Mutating a nanobody against a SnoaL-like polyketide cyclase

Target, a SnoaL-like polyketide cyclase from Bacillales: MSTMEQKKVETITAFIEDVANRHVLEKTDQFFVPQMIEAFTDRRFTVDEILVQGEKVIARMFMTAVHAGHFAGNPPTGKTVKATQFREFRVIDGKIIEHHGWFDTATLLPQIKA

Starting nanobody, numbered sequentially rather than by an antibody scheme: QVQLQESGGGLVQPGGSLRLSCAASGTTVSNKSMGWYRQAPGKERELVASIFRYNITYYAESVEGRFTISRDNVKNTLYLQMNSLKPEDTAMYYCRDFKTDSWGQGTQVTVSS

In silico complex, binder last:
Amino acid sequence: MSTMEQKKVETITAFIEDVANRHVLEKTDQFFVPQMIEAFTDRRFTVDEILVQGEKVIARMFMTAVHAGHFAGNPPTGKTVKATQFREFRVIDGKIIEHHGWFDTATLLPQIKA
Amino acid sequence: QVQLQESGGGLVQPGGSLRLSCAASGTTVSNKSMGWYRQAPGKERELVASIFRYNITYYAESVEGRFTISRDNVKNTLYLQMNSLKPEDTAMYYCRDFKTDSWGQGTQVTVSS
């Protein structure tokens, strides 16, 4: 991995994992963002793997959270969940100009069944 | 004992400009991730702009093209140049060092006609 690619990896990891940035990330989540925020508290994001190709950066990452509200027809369970997300970033001319995220709800929903 | 002190806020007309400064002591601004956040009354604090270790930047969509984050390593100071100010930019602005999770006390920016 080139030095430029390593800098992108470090930057995107810092962007994702800082809890003060979670609301910035959540604005571009493509699935049930208002319902997710209401239902899952103590949300933390961690990077699992990052791939860099040119201006694009793809992160596989995890959200850990507490199921504390209604979600997808399930009442709160108090359980800790771990949901996989993929997130795409574009980094152009030294600037993060775009990012979007997609949650894997297929593995999230069984974790909150009563 | 990291200390961050914001300054440069004030009252300004729509379309005007301000430059915020964040003087750091007990740490350096060079080669680290830092950011500017703002909080309007009754709202949660939100990220406005970040600069990361390798000078890669991020800007919130609402300020893109109008605000510029930068730093002066000699003066050990982080800046936010704010141009084309709008009433919705009215807020208390805070400087933050990401590594130490240190915040300044803030500087008020008020944009009103």
């Amino acid at each position: 991995m080139s030095t430029m690619e390593q800098k992108k990896v470090e930057t995107i990891t810092a962007f994702i994992e800082d809890v003060a940035n979670r609301h910035v990330l959540e604005k571009t989540d493509q699935f049930f963002v208002p319902q997710m925020i209401e239902a899952f508290t103590d949300r933390r994001f961690t990077v699992d793997e990052i791939l860099v190709q040119g201006e694009k950066v793809i992160a596989r990452m995890f959200m850990t959270a507490v199921h504390a509200g209604h979600f997808a027809g399930n009442p709160p369970t108090g359980k800790t969940v771990k949901a996989t997300q993929f997130r795409e970033f574009r980094v152009i001319d030294g600037k993060i100009i775009e990012h979007h995220g997609w949650f894997d709800t297929a593995t999230l929903l069984p974790q909150i069944k009563a | 004992q990291v200390q961050l002190q914001e300054s440069g806020g004030g009252l300004v007309q729509p379309g005007g400009s301000l430059r915020l400064s964040c003087a750091a002591s007990g740490t350096t601004v060079s080669n680290k991730s830092m950011g500017w956040y703002r909080q309007a009354p009754g709202k949660e604090r939100e990220l406005v702009a970040s600069i990361f270790r390798y000078n890669i930047t991020y800007y919130a969509e609402s300020v893109e093209g109008r605000f510029t984050i930068s730093r002066d390593n000699v003066k050990n100071t982080l800046y936010l140049q704010m141009n084309s100010l709008k009433p919705e930019d009215t807020a208390m602005y805070y400087c933050r060092d990401f590594k130490t999770d240190s915040w300044g006390q803030g500087t008020q920016v008020t944009v009103s006609s």

All structures and binding outcomes here are computed, and none has been checked by experiment.

1. Y54L vs. the starting design, our first incumbent: predicted to be much weaker. In CDR2, Y54 lies against target K7 and E10 and hydrogen-bonds to E10. Leucine yields no reliable pose, perhaps because a branched side chain cannot cover these long helical residues as a flat ring does.

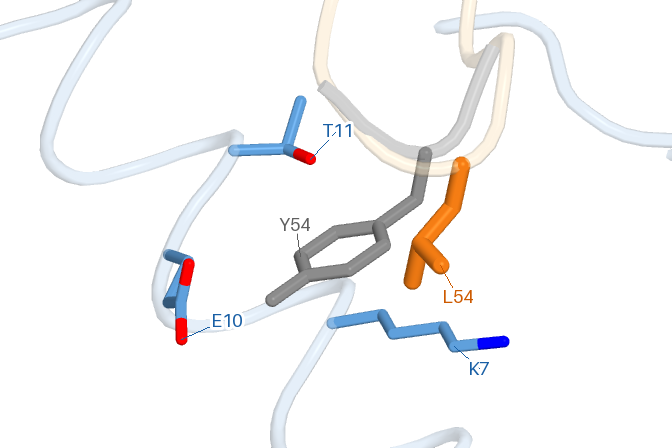
Y54L overlaid on the earlier pose near target K7, E10 and T11, with the old side chain gray, the new one orange and the target blue. In every panel, a dashed line is a polar contact in that particular model; some don't hold up in repeat predictions, and the text doesn't count them.

2. Once F98W is introduced, the modelled interaction strengthens. In CDR3, F98 only grazes target D18 and N21, whereas tryptophan rests against both and reaches A14 and F15. Binder F52 also picks up target I96. The closer fit probably explains the gain, and this variant becomes the incumbent.

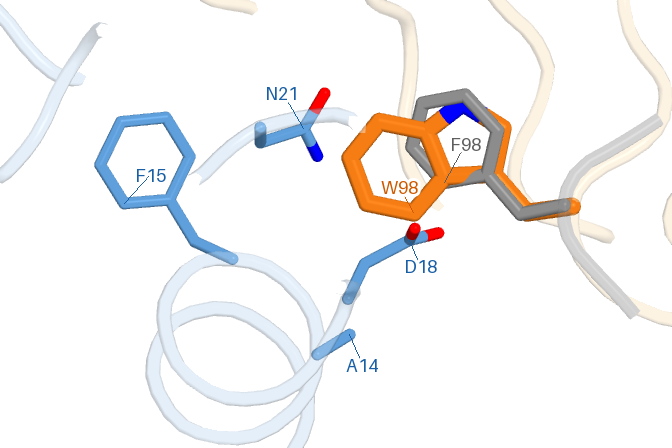
F98W with target A14, F15, D18 and N21.

3. For the F52W+Y59F variant, predicted affinity declines sharply. In CDR2, F52 nestles among target T11, A14, F15 and I96, while Y59 leans on target K95. No convincing complex forms. Tryptophan may overfill the site, but we cannot separate the two mutations.

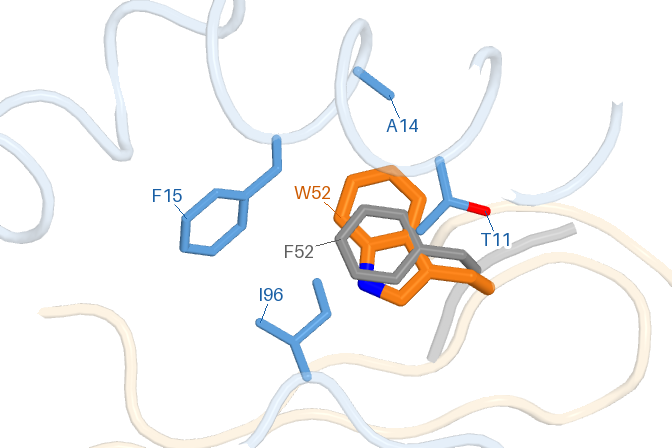
F52W overlaid on the earlier pose near target T11, A14, F15 and I96.

4. With Y58I, the prediction is greatly weakened relative to the incumbent. This CDR2 tyrosine covers a hydrophobic patch of target F15, V24 and I96. Isoleucine is also hydrophobic, yet leaves the pose uncertain, suggesting that reach and shape matter here.

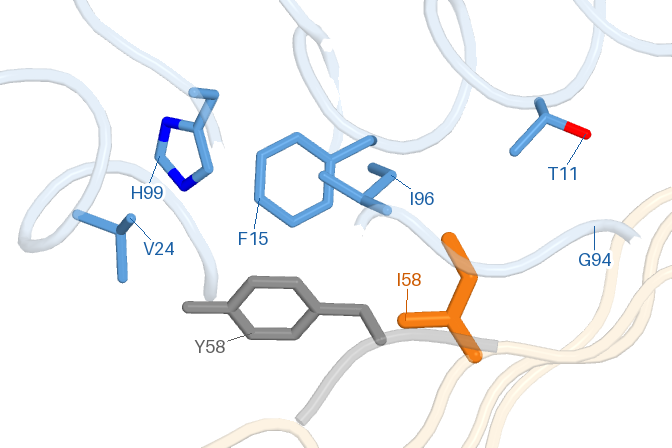
Y58I with target T11, F15, V24, G94, I96 and H99.

5. Following Y54F, computed affinity is maintained. Phenylalanine still lies against target K7 and E10 but gives up the hydrogen bond, and binder W98 loses target A14. Set beside Y54L, this suggests that the ring matters more than its hydroxyl. The incumbent stays.

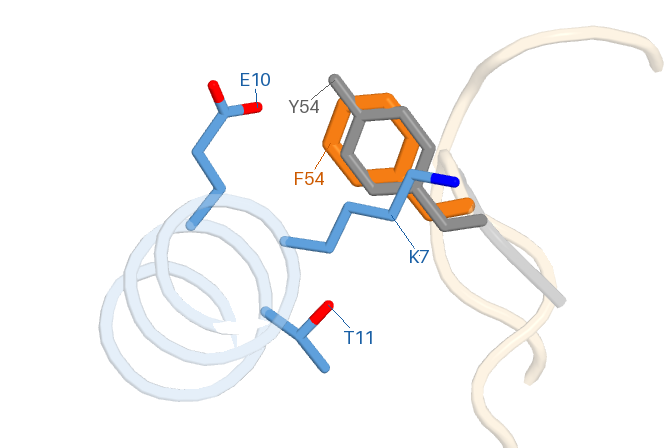
Y54F with target K7, E10 and T11.

6. T57D vs. the incumbent: far weaker in prediction. In CDR2, T57 pairs backbone to backbone with target G94 and I96, and its hydroxyl bonds to the G94 backbone. Aspartate gives no dependable pose. It favors strand geometry less than threonine, and its charge may sit poorly beside backbone carbonyls.

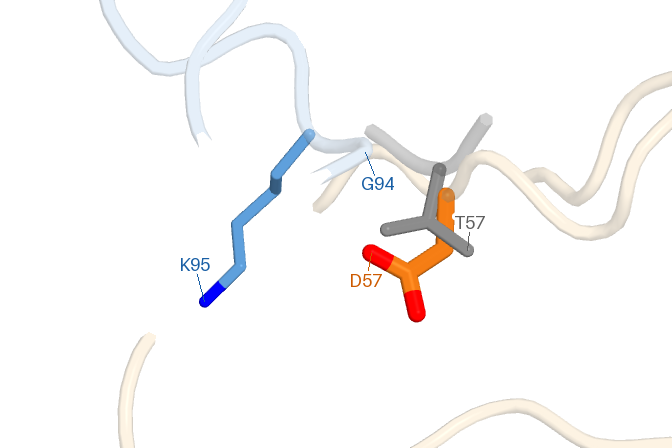
T57D overlaid on the earlier pose near target G94 and K95.

7. Once Y58W is introduced, the predicted interaction weakens. Tryptophan touches the same target residues as tyrosine: F15, V24 and I96. Binder W98 loses target A14, but that cost nothing in variant 5. The contacts leave the decline unexplained, though the larger ring may fit less comfortably.

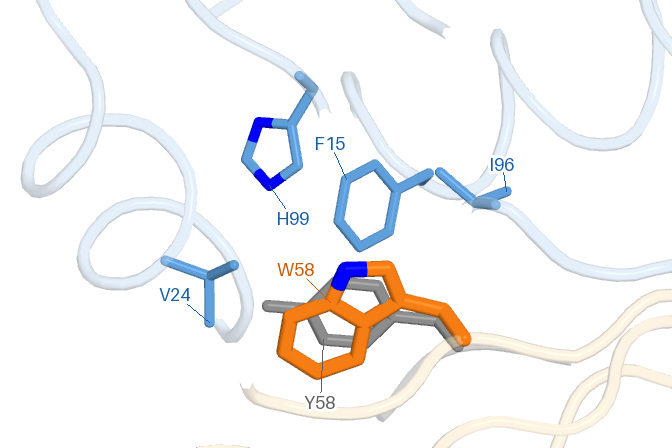
Y58W with target F15, V24, I96 and H99.

8. For the N55T variant, modelled affinity declines. Both side chains at this CDR2 position merely brush target G94, so contacts offer no explanation. Asparagine adopts turn conformations that threonine finds difficult, and the effect may lie in the loop's shape.

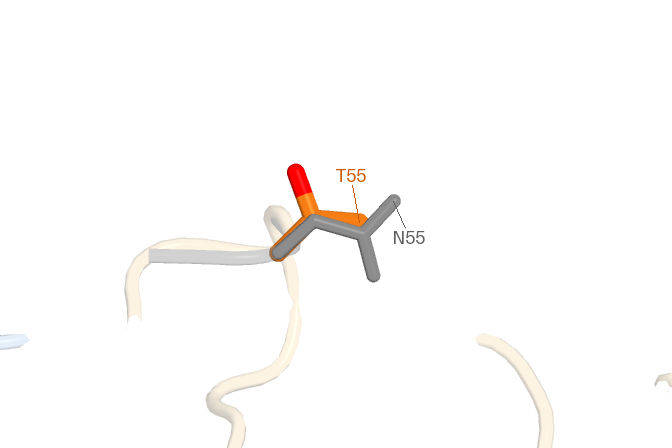
N55T, with no target residue close enough to draw.

9. With R96K, predicted binding improves relative to the incumbent. This CDR3 position keeps its salt bridge to target D18, and lysine adds contact with A20, while binder W98 loses target N21. The slimmer side chain may settle better in these surroundings. K96 is carried forward alongside W98.

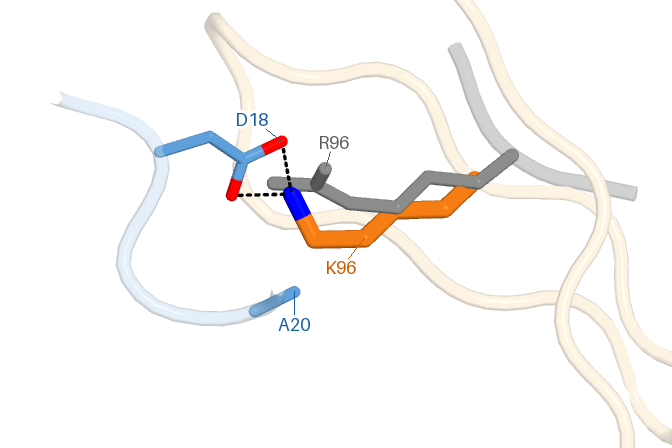
R96K with target D18 and A20.

10. Following N55T+K96S, expected affinity decreases steeply, and no credible pose remains. Serine is uncharged and too short to reproduce lysine's contacts with target D18 and A20. However, N55T, near target G94, was already unfavorable alone, so serine's share is unknown.

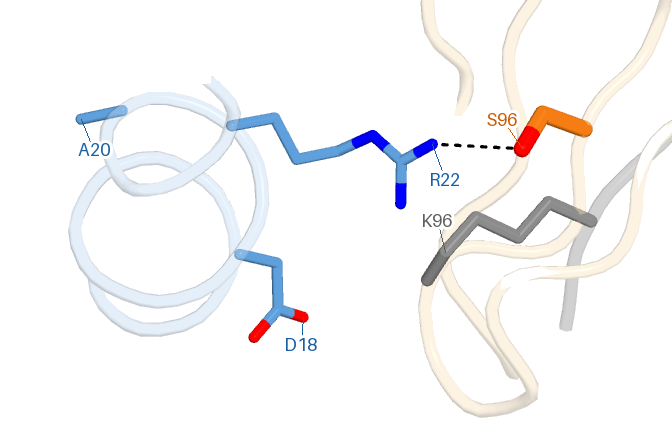
K96S with target D18, A20 and R22.

11. F52Q+T57V vs. the incumbent: much weaker by computation. Glutamine puts a flexible polar group where a ring met target T11, A14, F15 and I96, and valine removes the hydroxyl that bonded to target G94. The pose becomes unreliable. Losing the ring is a plausible cause, although the pair does not isolate it.

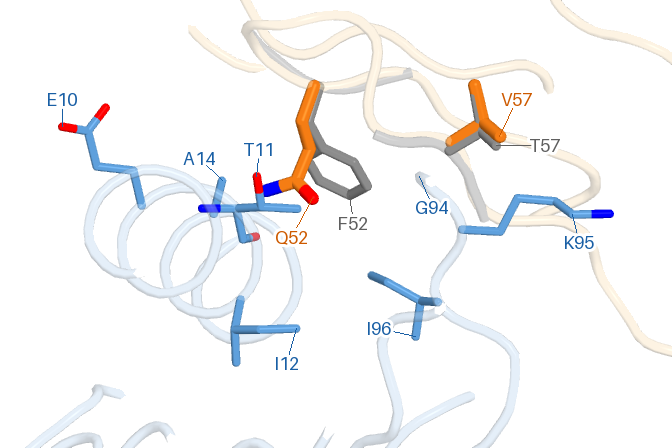
F52Q+T57V overlaid on the earlier pose near target E10, T11, I12, A14, G94, K95 and I96.

12. Once Y54D+Y58W is introduced, the modelled interaction weakens severely, with no trustworthy pose. Aspartate replaces the ring on target K7 and E10 and may repel E10. Tryptophan, in place of the tyrosine on target F15 and I96, was already a liability, so both could contribute.

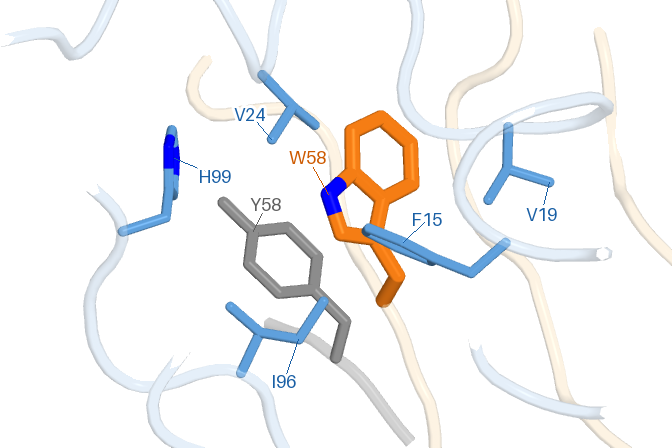
Y58W with target F15, V19, V24, I96 and H99.

13. For the Y54F+W98D variant, predicted affinity declines heavily and the pose is unresolved. Y54F, beside target K7 and E10, was tolerated earlier, which casts suspicion on W98D. By now W98 rests only on target D18, and aspartate would bring like charges together.

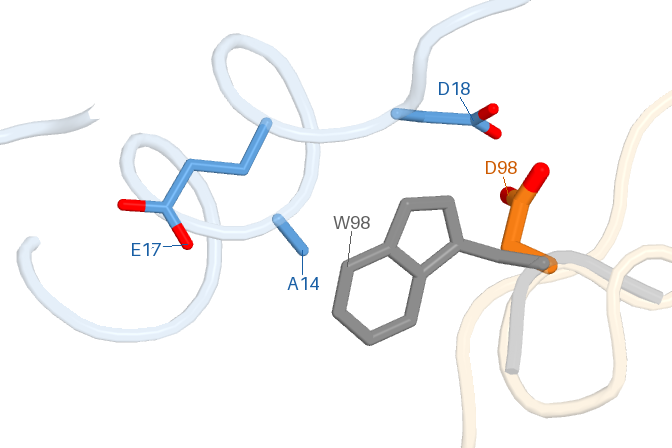
W98D overlaid on the earlier pose near target A14, E17 and D18.

14. With T57V+W98N, the binding prediction improves on the incumbent. Valine keeps the backbone pairing with target G94 and I96, trading the hydroxyl's bond for packing against target K95. Neutral asparagine still touches target D18 and now hydrogen-bonds to it. Either could account for the gain, and both are carried forward. Valine's tolerance here also points toward F52Q as the problem in variant 11.

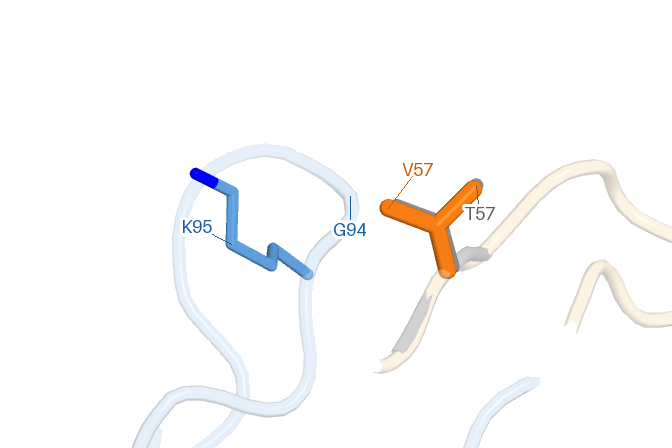
T57V with target G94 and K95.

15. Following S33N+N55D, computed affinity is maintained. In CDR1, S33 had no steady contact, but N33 hydrogen-bonds to target D18. D55 still only skims target G94. Binder F52 and N98 gain target V19, and binder K99 gains D18. Meanwhile, binder K96 loses its salt bridge and framework Y37 loses target A20 and N21. Gains and losses apparently cancel, and the incumbent stays.

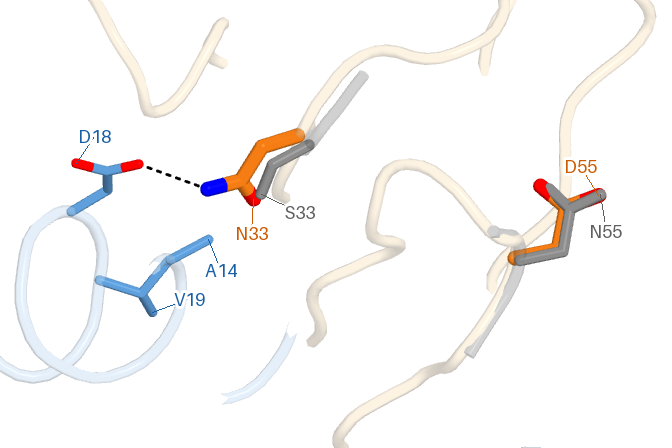
S33N+N55D with target A14, D18 and V19.

16. K96R vs. the incumbent: predicted to be equivalent. Arginine keeps the salt bridge to target D18 but lacks contact with A20. Binder W103 also loses A20, and binder N98 loses its hydrogen bond to D18. Lysine is retained, though its advantage in variant 9 seems to depend on the surrounding residues.

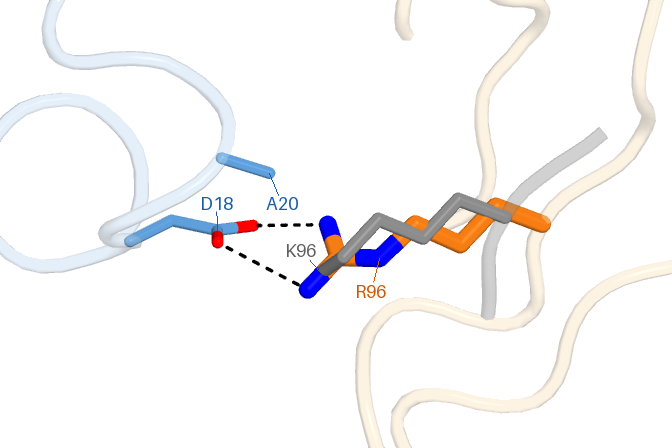
K96R with target D18 and A20.

17. Once F52H is introduced, the predicted interaction weakens drastically, leaving no believable pose. Histidine keeps a ring but is smaller and more polar, probably a poor match for the largely nonpolar site formed by target T11, A14, F15 and I96.

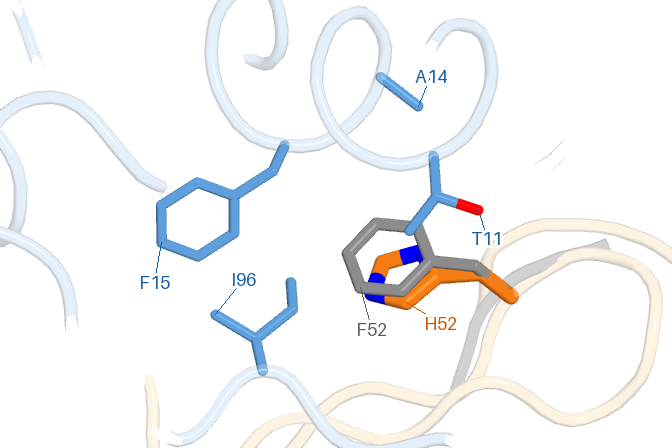
F52H overlaid on the earlier pose near target T11, A14, F15 and I96.

The best design overall is variant 14, which differs from the start by T57V+R96K+F98N. It is predicted to bind far better than the start, with a confidently modelled interface.

Final sequence: QVQLQESGGGLVQPGGSLRLSCAASGTTVSNKSMGWYRQAPGKERELVASIFRYNIVYYAESVEGRFTISRDNVKNTLYLQMNSLKPEDTAMYYCKDNKTDSWGQGTQVTVSS

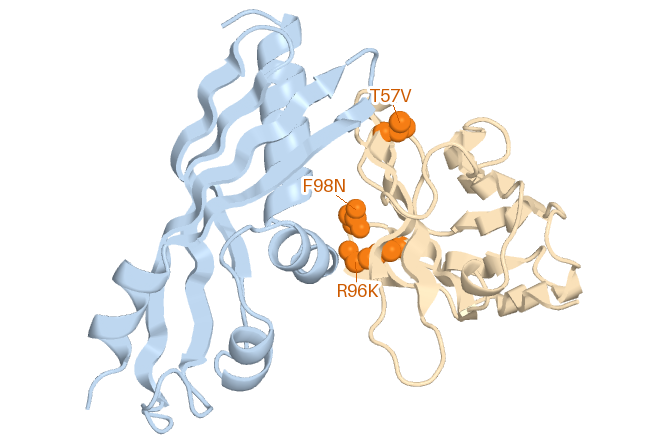
The final complex, with the target pale blue, the binder pale orange and the mutated side chains as orange spheres.

Against this target, the predictions favor an interface built around CDR2. They prefer phenylalanine at binder position 52 and tyrosine at 58, both on target F15 and I96, and either ring at 54, across target K7 and E10. At 57 they favor a β-branched residue, valine or threonine, whose backbone pairs with target G94 and I96. Around this core, unmutated R53 and E64 form salt bridges to target E10 and K95 respectively, and I56 packs against the target near G94.

Facing target D18, the predictions favor a long positive side chain at binder position 96 and an uncharged partner at 98, either tryptophan or, as tested alongside V57, asparagine.

They disfavor histidine at 52, leucine at 54, threonine at 55, aspartate at 57, and isoleucine or tryptophan at 58. Tryptophan or glutamine at 52, aspartate at 54 or 98, and serine at 96 also look best avoided, though each was tested only with a second mutation.